Researcher: The target is a flavodoxin from the Terrabacteria group: MKTIIVYESTHHGNTKKLVDAIAAAHHVAIIDVTAAARADLSQYETIGIASGVAFGKLYAASEAFVAEGLPEGKNVFFLYTCGKDSGKYADKVSALAEQKNCRVLGVYGCLGYDTYGPFRFIGGIAKGHPNSEDVAQAVAFVGNILKNK

The starting design is a 91-residue minibinder: GFEFSEQQLLYIETLKDLIKEFYKENMAKAKSKRQKKEVRKFVLKVVNKLRAFMKMAKEKGLNFDEFYAEFSKMMMEVAKLKAEYEKKIAQ

Predicted complex (target, then binder):
């Protein structure tokens, strides 16, 4: 299964920490979301989208990639990091992917040190995340995706 | 009646949990009656701000974007209260 992860990670590198560990453990390519907008991704059977969460949703460039840059008819999966998990942050992008005849294989979310949300004024929440267990679970999640084509 | 959405409750419950954790930790660390009094005063001020916020949000029927903006403004005030508390504890 030829797989690439399109990632968008900001200030604390929460999402990049997951994506780097996944690429170290599995045969997957990684690409920044800005570079992905200019790339031909047609060779990949499976495309992961990995983003942080702000304002209750994935980052704007990641949403725009799913809406506009994601090729039709692909297998997809989502990863996100958040200050507090609602369980629903990938619902909109999953629906957008399905409208493009993509098959959503799964969603993984974990905590990440959040200084964007309302709790930024007290120094953030979810300090120390993603921790080693969060990272290991992300690696295992992608391993299961790669085995279950 | 008005009910908070799951997303709105996520923020409310997160602040409630932070208040409980703060109280427990700081009451255990307090070395004097004065310090324990300061912990209780700060916690009460934050609880009262959250209660007033929830009342206002219910009365106005805030959507998520409005809720997020108003909750953020409250958290700015909580940050100010926390700084005042930290000065009092350091004395």
């Amino acid at each position: 299964m030829k797989t690439i992860i399109v990632y968008e990670s900001t200030h604390h590198g929460n999402t990049k920490k997951l994506v780097d560990a996944i690429a170290a453990a599995h045969h997957v390519a990684i690409i920044d979301v800005t570079a992905a907008a200019r790339a031909d991704l047609s060779q990949y059977e499976t495309i992961g989208i990995a983003s942080g969460v702000a304002f209750g949703k994935l980052y704007a460039a990641s949403e725009a990639f799913v809406a506009e840059g994601l090729p039709e008819g692909k297998n997809v999966f989502f990863l996100y990091t958040c200050g507090k998990d609602s369980g629903k942050y990938a619902d909109k992008v999953s629906a957008l992917a399905e409208q493009k005849n993509c098959r959503v294989l799964g969603v993984y979310g974990c905590l990440g040190y959040d200084t964007y949300g309302p709790f930024r004024f007290i120094g953030g929440i979810a300090k120390g995340h993603p921790n080693s267990e969060d990272v290991a679970q992300a690696v295992a999640f992608v391993g299961n995706i790669l085995k279950n084509k | 009646g008005f009910e908070f959405s799951e997303q709105q409750l996520l923020y409310i419950e997160t602040l409630k949990d932070l208040i409980k954790e703060f109280y427990k930790e700081n009451m255990a660390k307090a070395k004097s009656k004065r310090q324990k009094k300061e912990v209780r005063k700060f916690v009460l001020k934050v609880v009262n701000k959250l209660r007033a916020f929830m009342k206002m949000a219910k009365e106005k029927g805030l959507n998520f974007d409005e809720f997020y903006a108003e909750f953020s403004k409250m958290m700015m005030e909580v940050a100010k209260l926390k700084a005042e508390y930290e000065k009092k504890i350091a004395q």

How does it sit?

Modeller: Its first and third helices meet the target's helical stretch from Pro118 to Ile122 and nearby loops. The binder's Tyr11, Phe71 and Met75 gather around the target's Pro118 and Phe119, while its Tyr68 bridges Pro118 and the target's loop residue Phe55. All structures and binding changes here are computed predictions, not measurements.

Researcher: What does leucine 10 to valine do in the binder's first helix?

Modeller: Predicted binding is essentially unchanged, so the starting design remains the current lead. Leucine touches the target's Lys84 and Ser86, while the shorter valine keeps only Ser86, apparently at little cost.

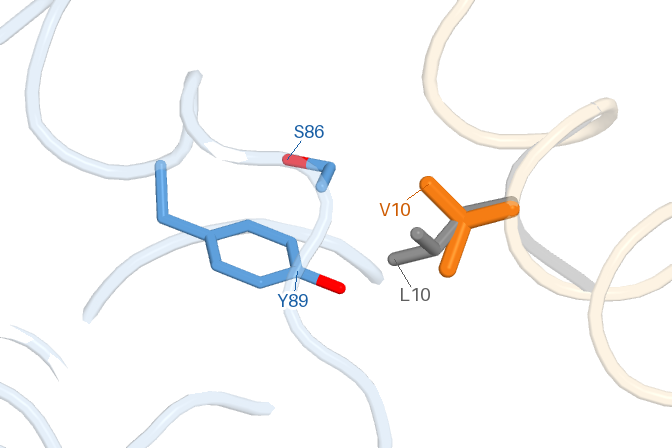
Leucine 10 to valine near target Ser86 and Tyr89, with the old binder overlaid on the new pose, the old side chain gray, the new orange and the target's residues blue. The close-ups each come from a single predicted structure, whose polar contacts are dashed; the description keeps to bonds found in a majority of the models.

Researcher: What about threonine 14 to glutamate, phenylalanine 64 to tyrosine and tyrosine 68 to glutamate?

Modeller: Predicted binding is weaker. Glu14 keeps the target's Phe119, reaches Ile125 and forms a salt bridge with Lys84. However, Tyr64 loses a faint contact with target Phe55, and Glu68 loses Pro118. Lost nonpolar packing may outweigh the new charge pair.

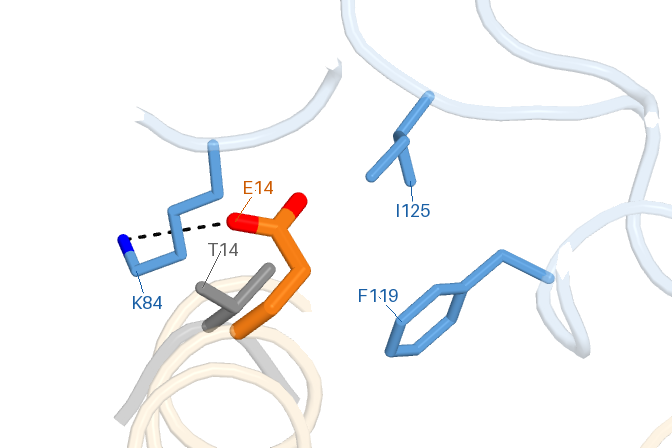
Threonine 14 to glutamate, with target Lys84, Phe119 and Ile125.

Researcher: And tyrosine 68 to glycine alone, in the third helix?

Modeller: That is predicted to weaken binding. Glycine has no side chain to replace the ring lying against the target's Phe55 and Pro118, and both contacts disappear.

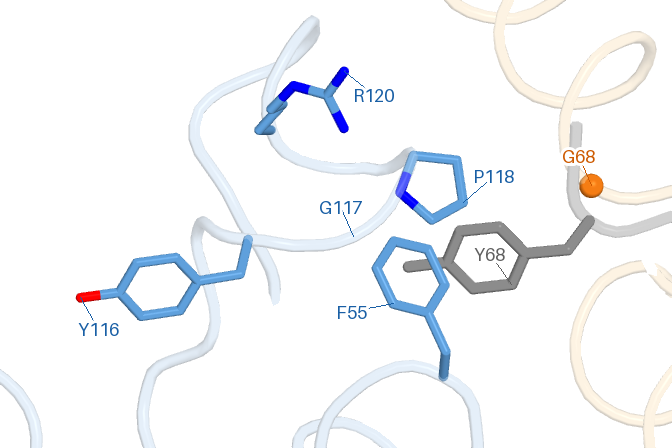
Tyrosine 68 to glycine, with target Phe55 and Pro118.

Researcher: How does serine 72 to tryptophan fare, one turn along?

Modeller: Predicted binding is much weaker, with no reliable pose. Serine just grazes the target's Pro118, Arg120 and Phe121, so there is probably too little room for a bulky double ring.

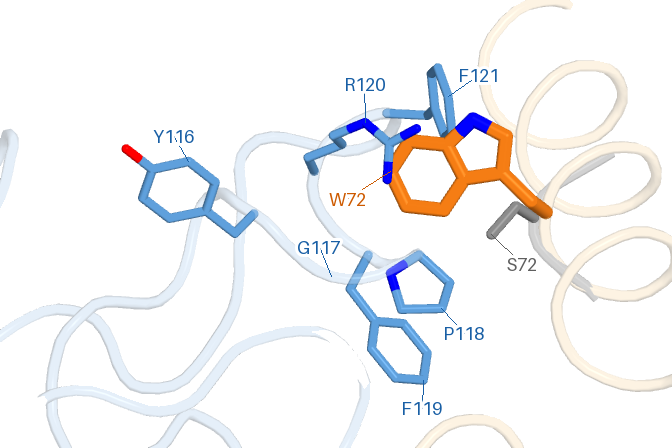
Serine 72 to tryptophan, overlaid on the earlier pose, with target Pro118, Arg120 and Phe121.

Researcher: Take threonine 14 to tyrosine with phenylalanine 71 to leucine.

Modeller: Predicted binding is sharply reduced, and the binder's placement becomes uncertain. Both original residues touch the target's Phe119, and Phe71 also meets Pro118. Enlarging one while removing the other's ring may spoil that fit.

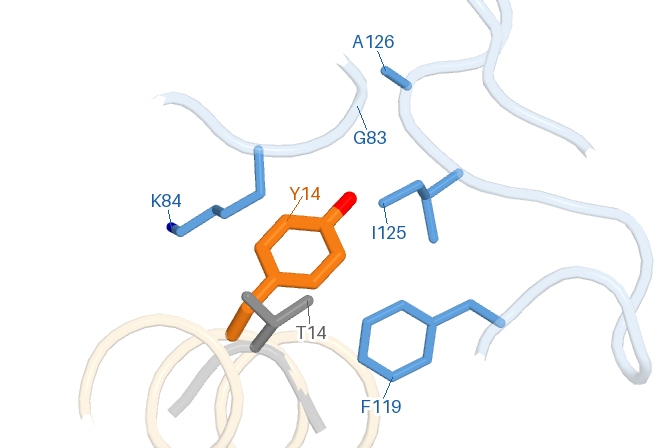
Threonine 14 to tyrosine, with target Lys84, Phe119 and Ile125.

Researcher: What happens with lysine 33 to glutamate, serine 72 to threonine and alanine 79 to glycine?

Modeller: Predicted binding is improved, and this variant becomes the current lead. Position 33, in the second helix, makes no lasting target contact, and Thr72 touches as lightly as serine. Gly79 eases off the target's Phe121, while the binder's Lys82 now meets target Ile122. The third helix may settle differently, but no single mutation can take the credit.

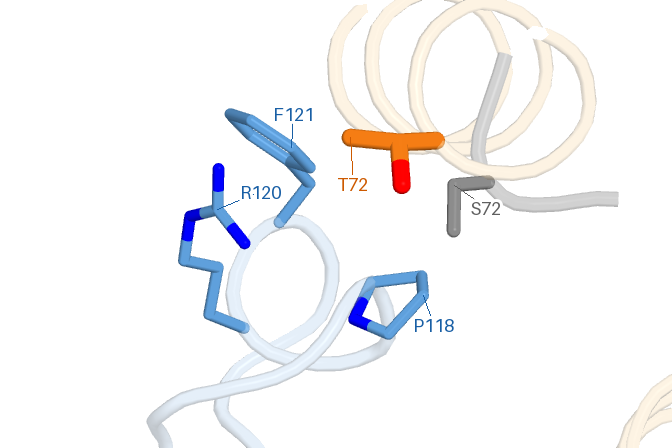
Serine 72 to threonine, with target Pro118, Arg120 and Phe121.

Researcher: From there, what about glutamate 6 to aspartate and aspartate 65 to proline?

Modeller: Predicted binding is stronger, so both join the current lead. The contacts don't explain it: Asp6 loses the salt bridge to the target's Lys88, and neither residue at 65 holds a target contact.

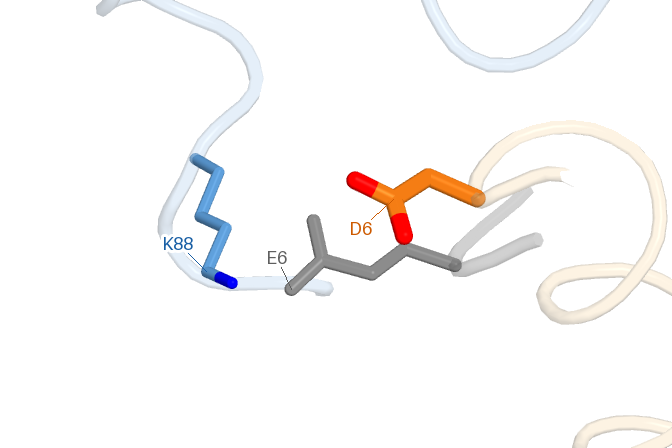
Glutamate 6 to aspartate, with target Lys88.

Researcher: Consider glutamine 7 to lysine, leucine 18 to aspartate and phenylalanine 71 to aspartate.

Modeller: Together they are predicted to weaken binding greatly, leaving no trustworthy pose. In the current lead, Gln7 hydrogen-bonds to the backbone of target Phe55, Leu18 lies against target Phe119 and Ile125, and Phe71 covers Pro118 and Phe119. Burying carboxylates against such nonpolar residues is probably costly.

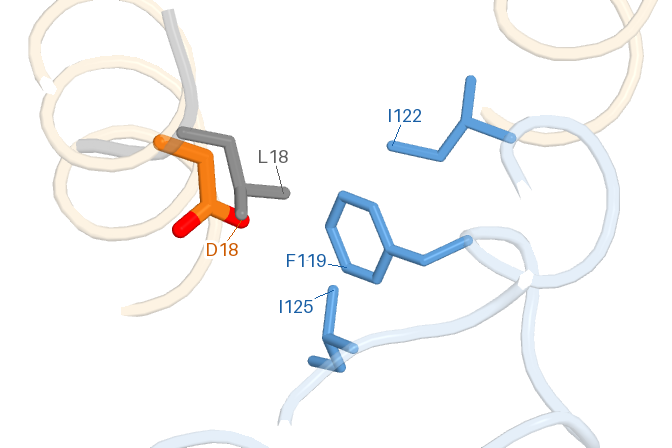
Leucine 18 to aspartate, overlaid on the earlier pose, with target Phe119, Ile122 and Ile125.

Researcher: How about tyrosine 11 to valine, tyrosine 68 to phenylalanine and lysine 82 to arginine?

Modeller: Predicted binding is far weaker. Phe68 preserves the contacts with the target's Phe55 and Pro118, but Val11 loses Pro118 and only brushes Phe119, and Arg82 loosens on target Ile122. The missing ring at 11 is a plausible cause, though it isn't isolated.

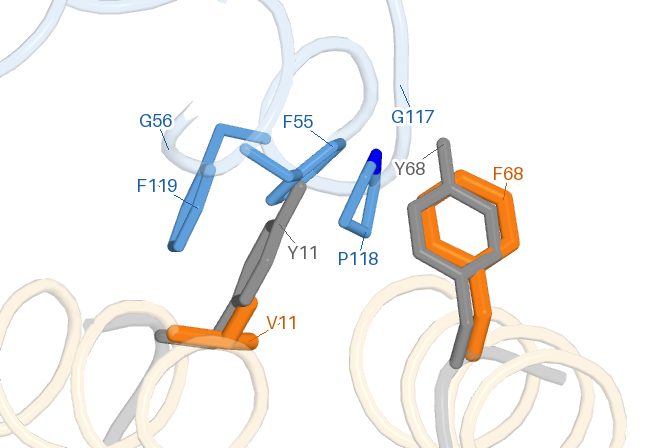
Tyrosine 68 to phenylalanine and tyrosine 11 to valine, with target Phe55, Pro118 and Phe119.

Researcher: What does aspartate 17 to glutamate do in the first helix?

Modeller: Predicted binding is reduced, although the salt bridge to the target's Lys84 survives. The binder's Gln7 shifts its hydrogen bond from target Phe55 to Gly56, its Leu10 gains target Ser86, and its Thr72 loses target Phe121. The longer side chain may nudge the whole binder.

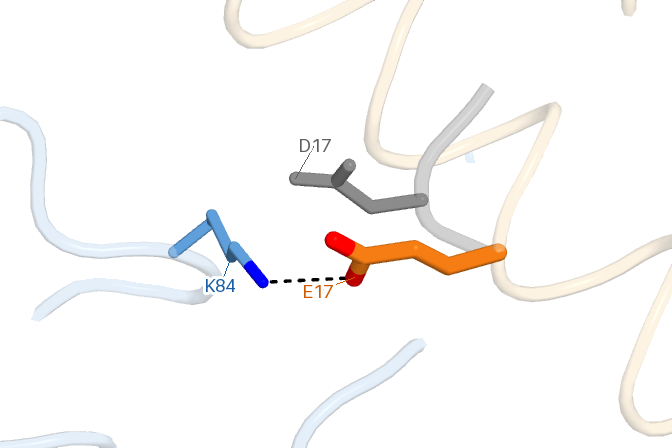
Aspartate 17 to glutamate, with target Lys84.

Researcher: And glutamine 7 to leucine, early in that helix?

Modeller: This mutation is predicted to strengthen binding and enters the current lead. It trades the hydrogen bond to the backbone of target Phe55 for packing against that residue. Covering a nonpolar surface seems worth more here than a polar bond that competes with water.

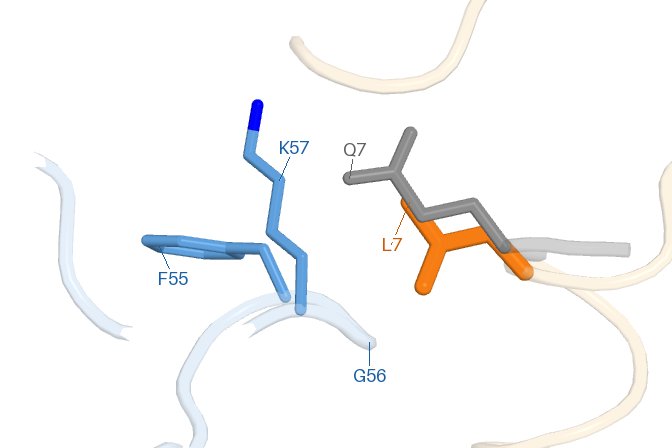
Glutamine 7 to leucine, with target Phe55 and Gly56.

Researcher: Take tyrosine 11 to arginine, leucine 15 to glutamate and methionine 76 to alanine.

Modeller: Predicted binding is much weaker, and no dependable pose emerges. Tyr11 covers the target's Pro118 and Phe119, Leu15 grazes Phe119, and Met76 rests on Phe121. Adding charges and trimming the methionine probably strips away too much hydrophobic contact.

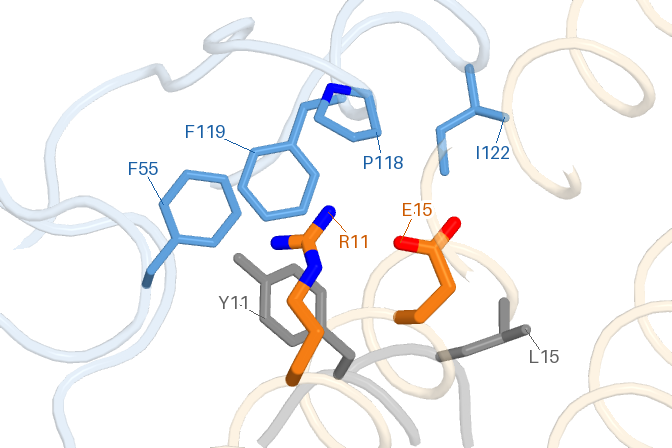
Tyrosine 11 to arginine and leucine 15 to glutamate, with target Pro118 and Phe119.

Researcher: What of aspartate 17 to tryptophan, tyrosine 68 to serine and phenylalanine 71 to glutamate?

Modeller: Predicted binding is greatly reduced, again without a reliable pose. Tryptophan cannot form the salt bridge with the target's Lys84, and both third-helix rings that meet target Pro118 become polar side chains. Any of these could contribute.

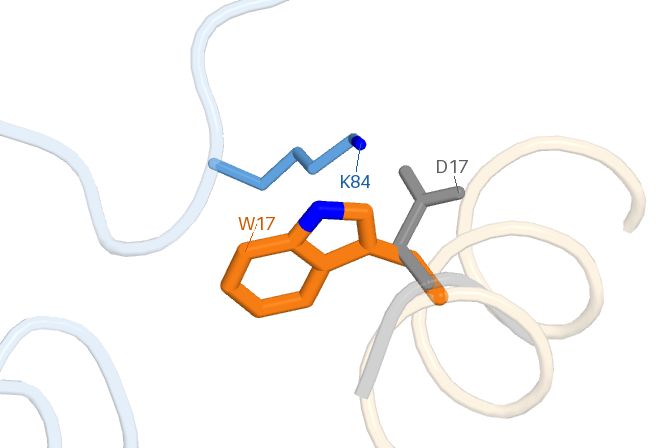
Aspartate 17 to tryptophan, overlaid on the earlier pose, with target Lys84.

Researcher: How do threonine 14 to tyrosine, leucine 18 to phenylalanine and methionine 76 to isoleucine combine?

Modeller: They are predicted to weaken binding severely. Tyr14 adds contacts with the target's Gly83 and Ile125 and a hydrogen bond to the Lys84 backbone. But Phe18 exchanges target Phe119 and Ile125 for Ile122, and the binder's Thr72 loses target Phe121, though Ile76 keeps it. The larger rings may crowd the site.

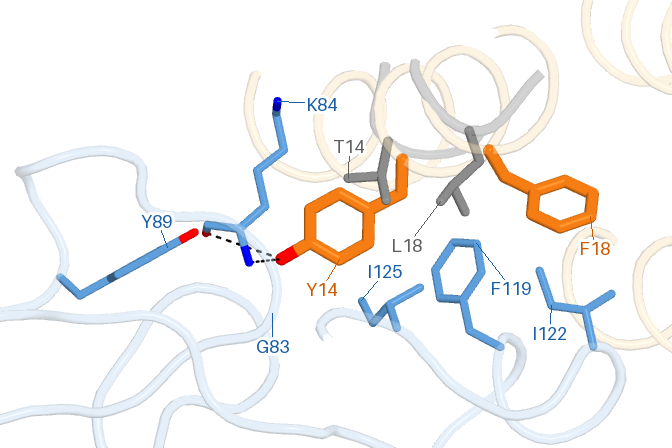
Threonine 14 to tyrosine and leucine 18 to phenylalanine, with target Lys84, Phe119, Ile122 and Ile125.

Researcher: What about leucine 7 to phenylalanine with tyrosine 68 to proline?

Modeller: Predicted binding is far weaker. Phe7 touches the target's Phe55 and Gly56, and the binder's Asp6 and Leu10 gain target Lys88 and Ser86, respectively. Pro68, however, keeps only Phe55, losing Pro118, and proline may also distort the helix.

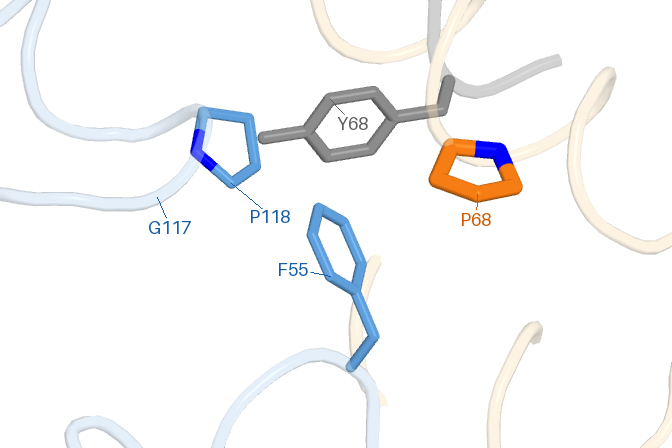
Tyrosine 68 to proline, with target Phe55 and Pro118.

Researcher: And leucine 7 to tyrosine by itself?

Modeller: Predicted binding is sharply reduced. Tyrosine leaves the target's Phe55 to touch Gly56 and hydrogen-bond to its backbone, while the binder's Thr14 loses target Lys84. The ring may be too long to sit where leucine does.

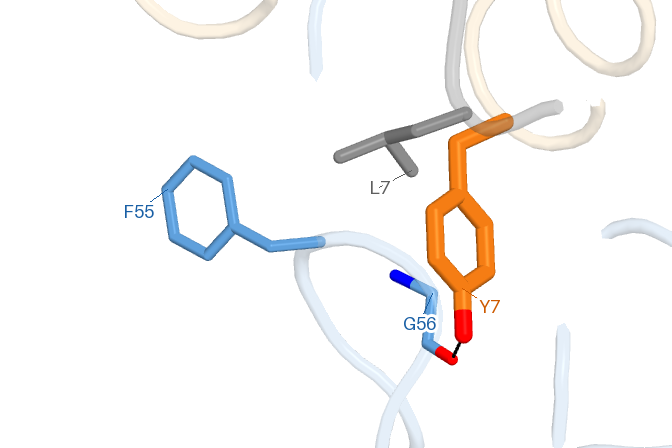
Leucine 7 to tyrosine, with target Phe55 and Gly56.

Researcher: What if leucine 7 to tyrosine comes with leucine 18 to phenylalanine?

Modeller: That variant is also predicted to weaken binding greatly. Tyr7 now touches the target's Phe55 and Gly56 and hydrogen-bonds to both backbones, so regaining Phe55 evidently isn't enough. Phe18 again abandons target Phe119 and Ile125 for Ile122.

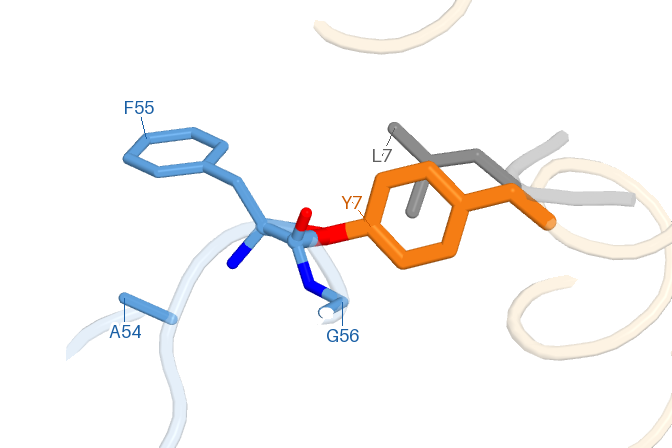
Leucine 7 to tyrosine, with target Ala54, Phe55 and Gly56.

Researcher: Which design is best overall?

Modeller: The current lead, carrying Asp6, Leu7, Glu33, Pro65, Thr72 and Gly79, has a confidently modelled interface and much stronger predicted binding than the start. Its sequence is: GFEFSDLQLLYIETLKDLIKEFYKENMAKAKSERQKKEVRKFVLKVVNKLRAFMKMAKEKGLNFPEFYAEFTKMMMEVGKLKAEYEKKIAQ

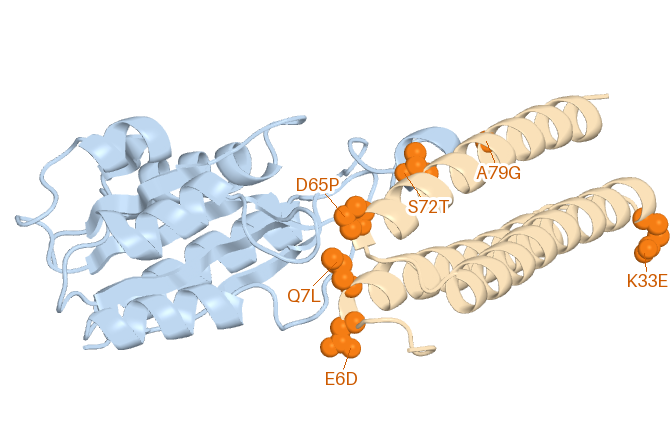
The final complex, with the target pale blue, the binder pale orange and side chains that differ from the start as orange spheres.

Researcher: So what does this target want from a binder?

Modeller: The predictions favor a close, mostly hydrophobic fit. The binder's Tyr11, Tyr68, Phe71 and Met75 surround the target's Pro118 and Phe119, with Leu18 alongside. Its Leu7, Phe64 and Tyr68 cover target Phe55, its Thr72 and Met76 meet target Phe121, and its Lys82 rests on target Ile122. For the target's Lys84, aspartate at 17 is preferred to glutamate.

They favor keeping rings at 11, 68 and 71, leucines at 7 and 18, and small side chains at 14 and 72. They disfavor charges against the nonpolar patch and bulky rings at 7, 14, 18 or 72, although only positions 7, 17, 68 and 72 among these have single mutations behind them. Extra hydrogen bonds or salt bridges do not appear to repay disturbed packing.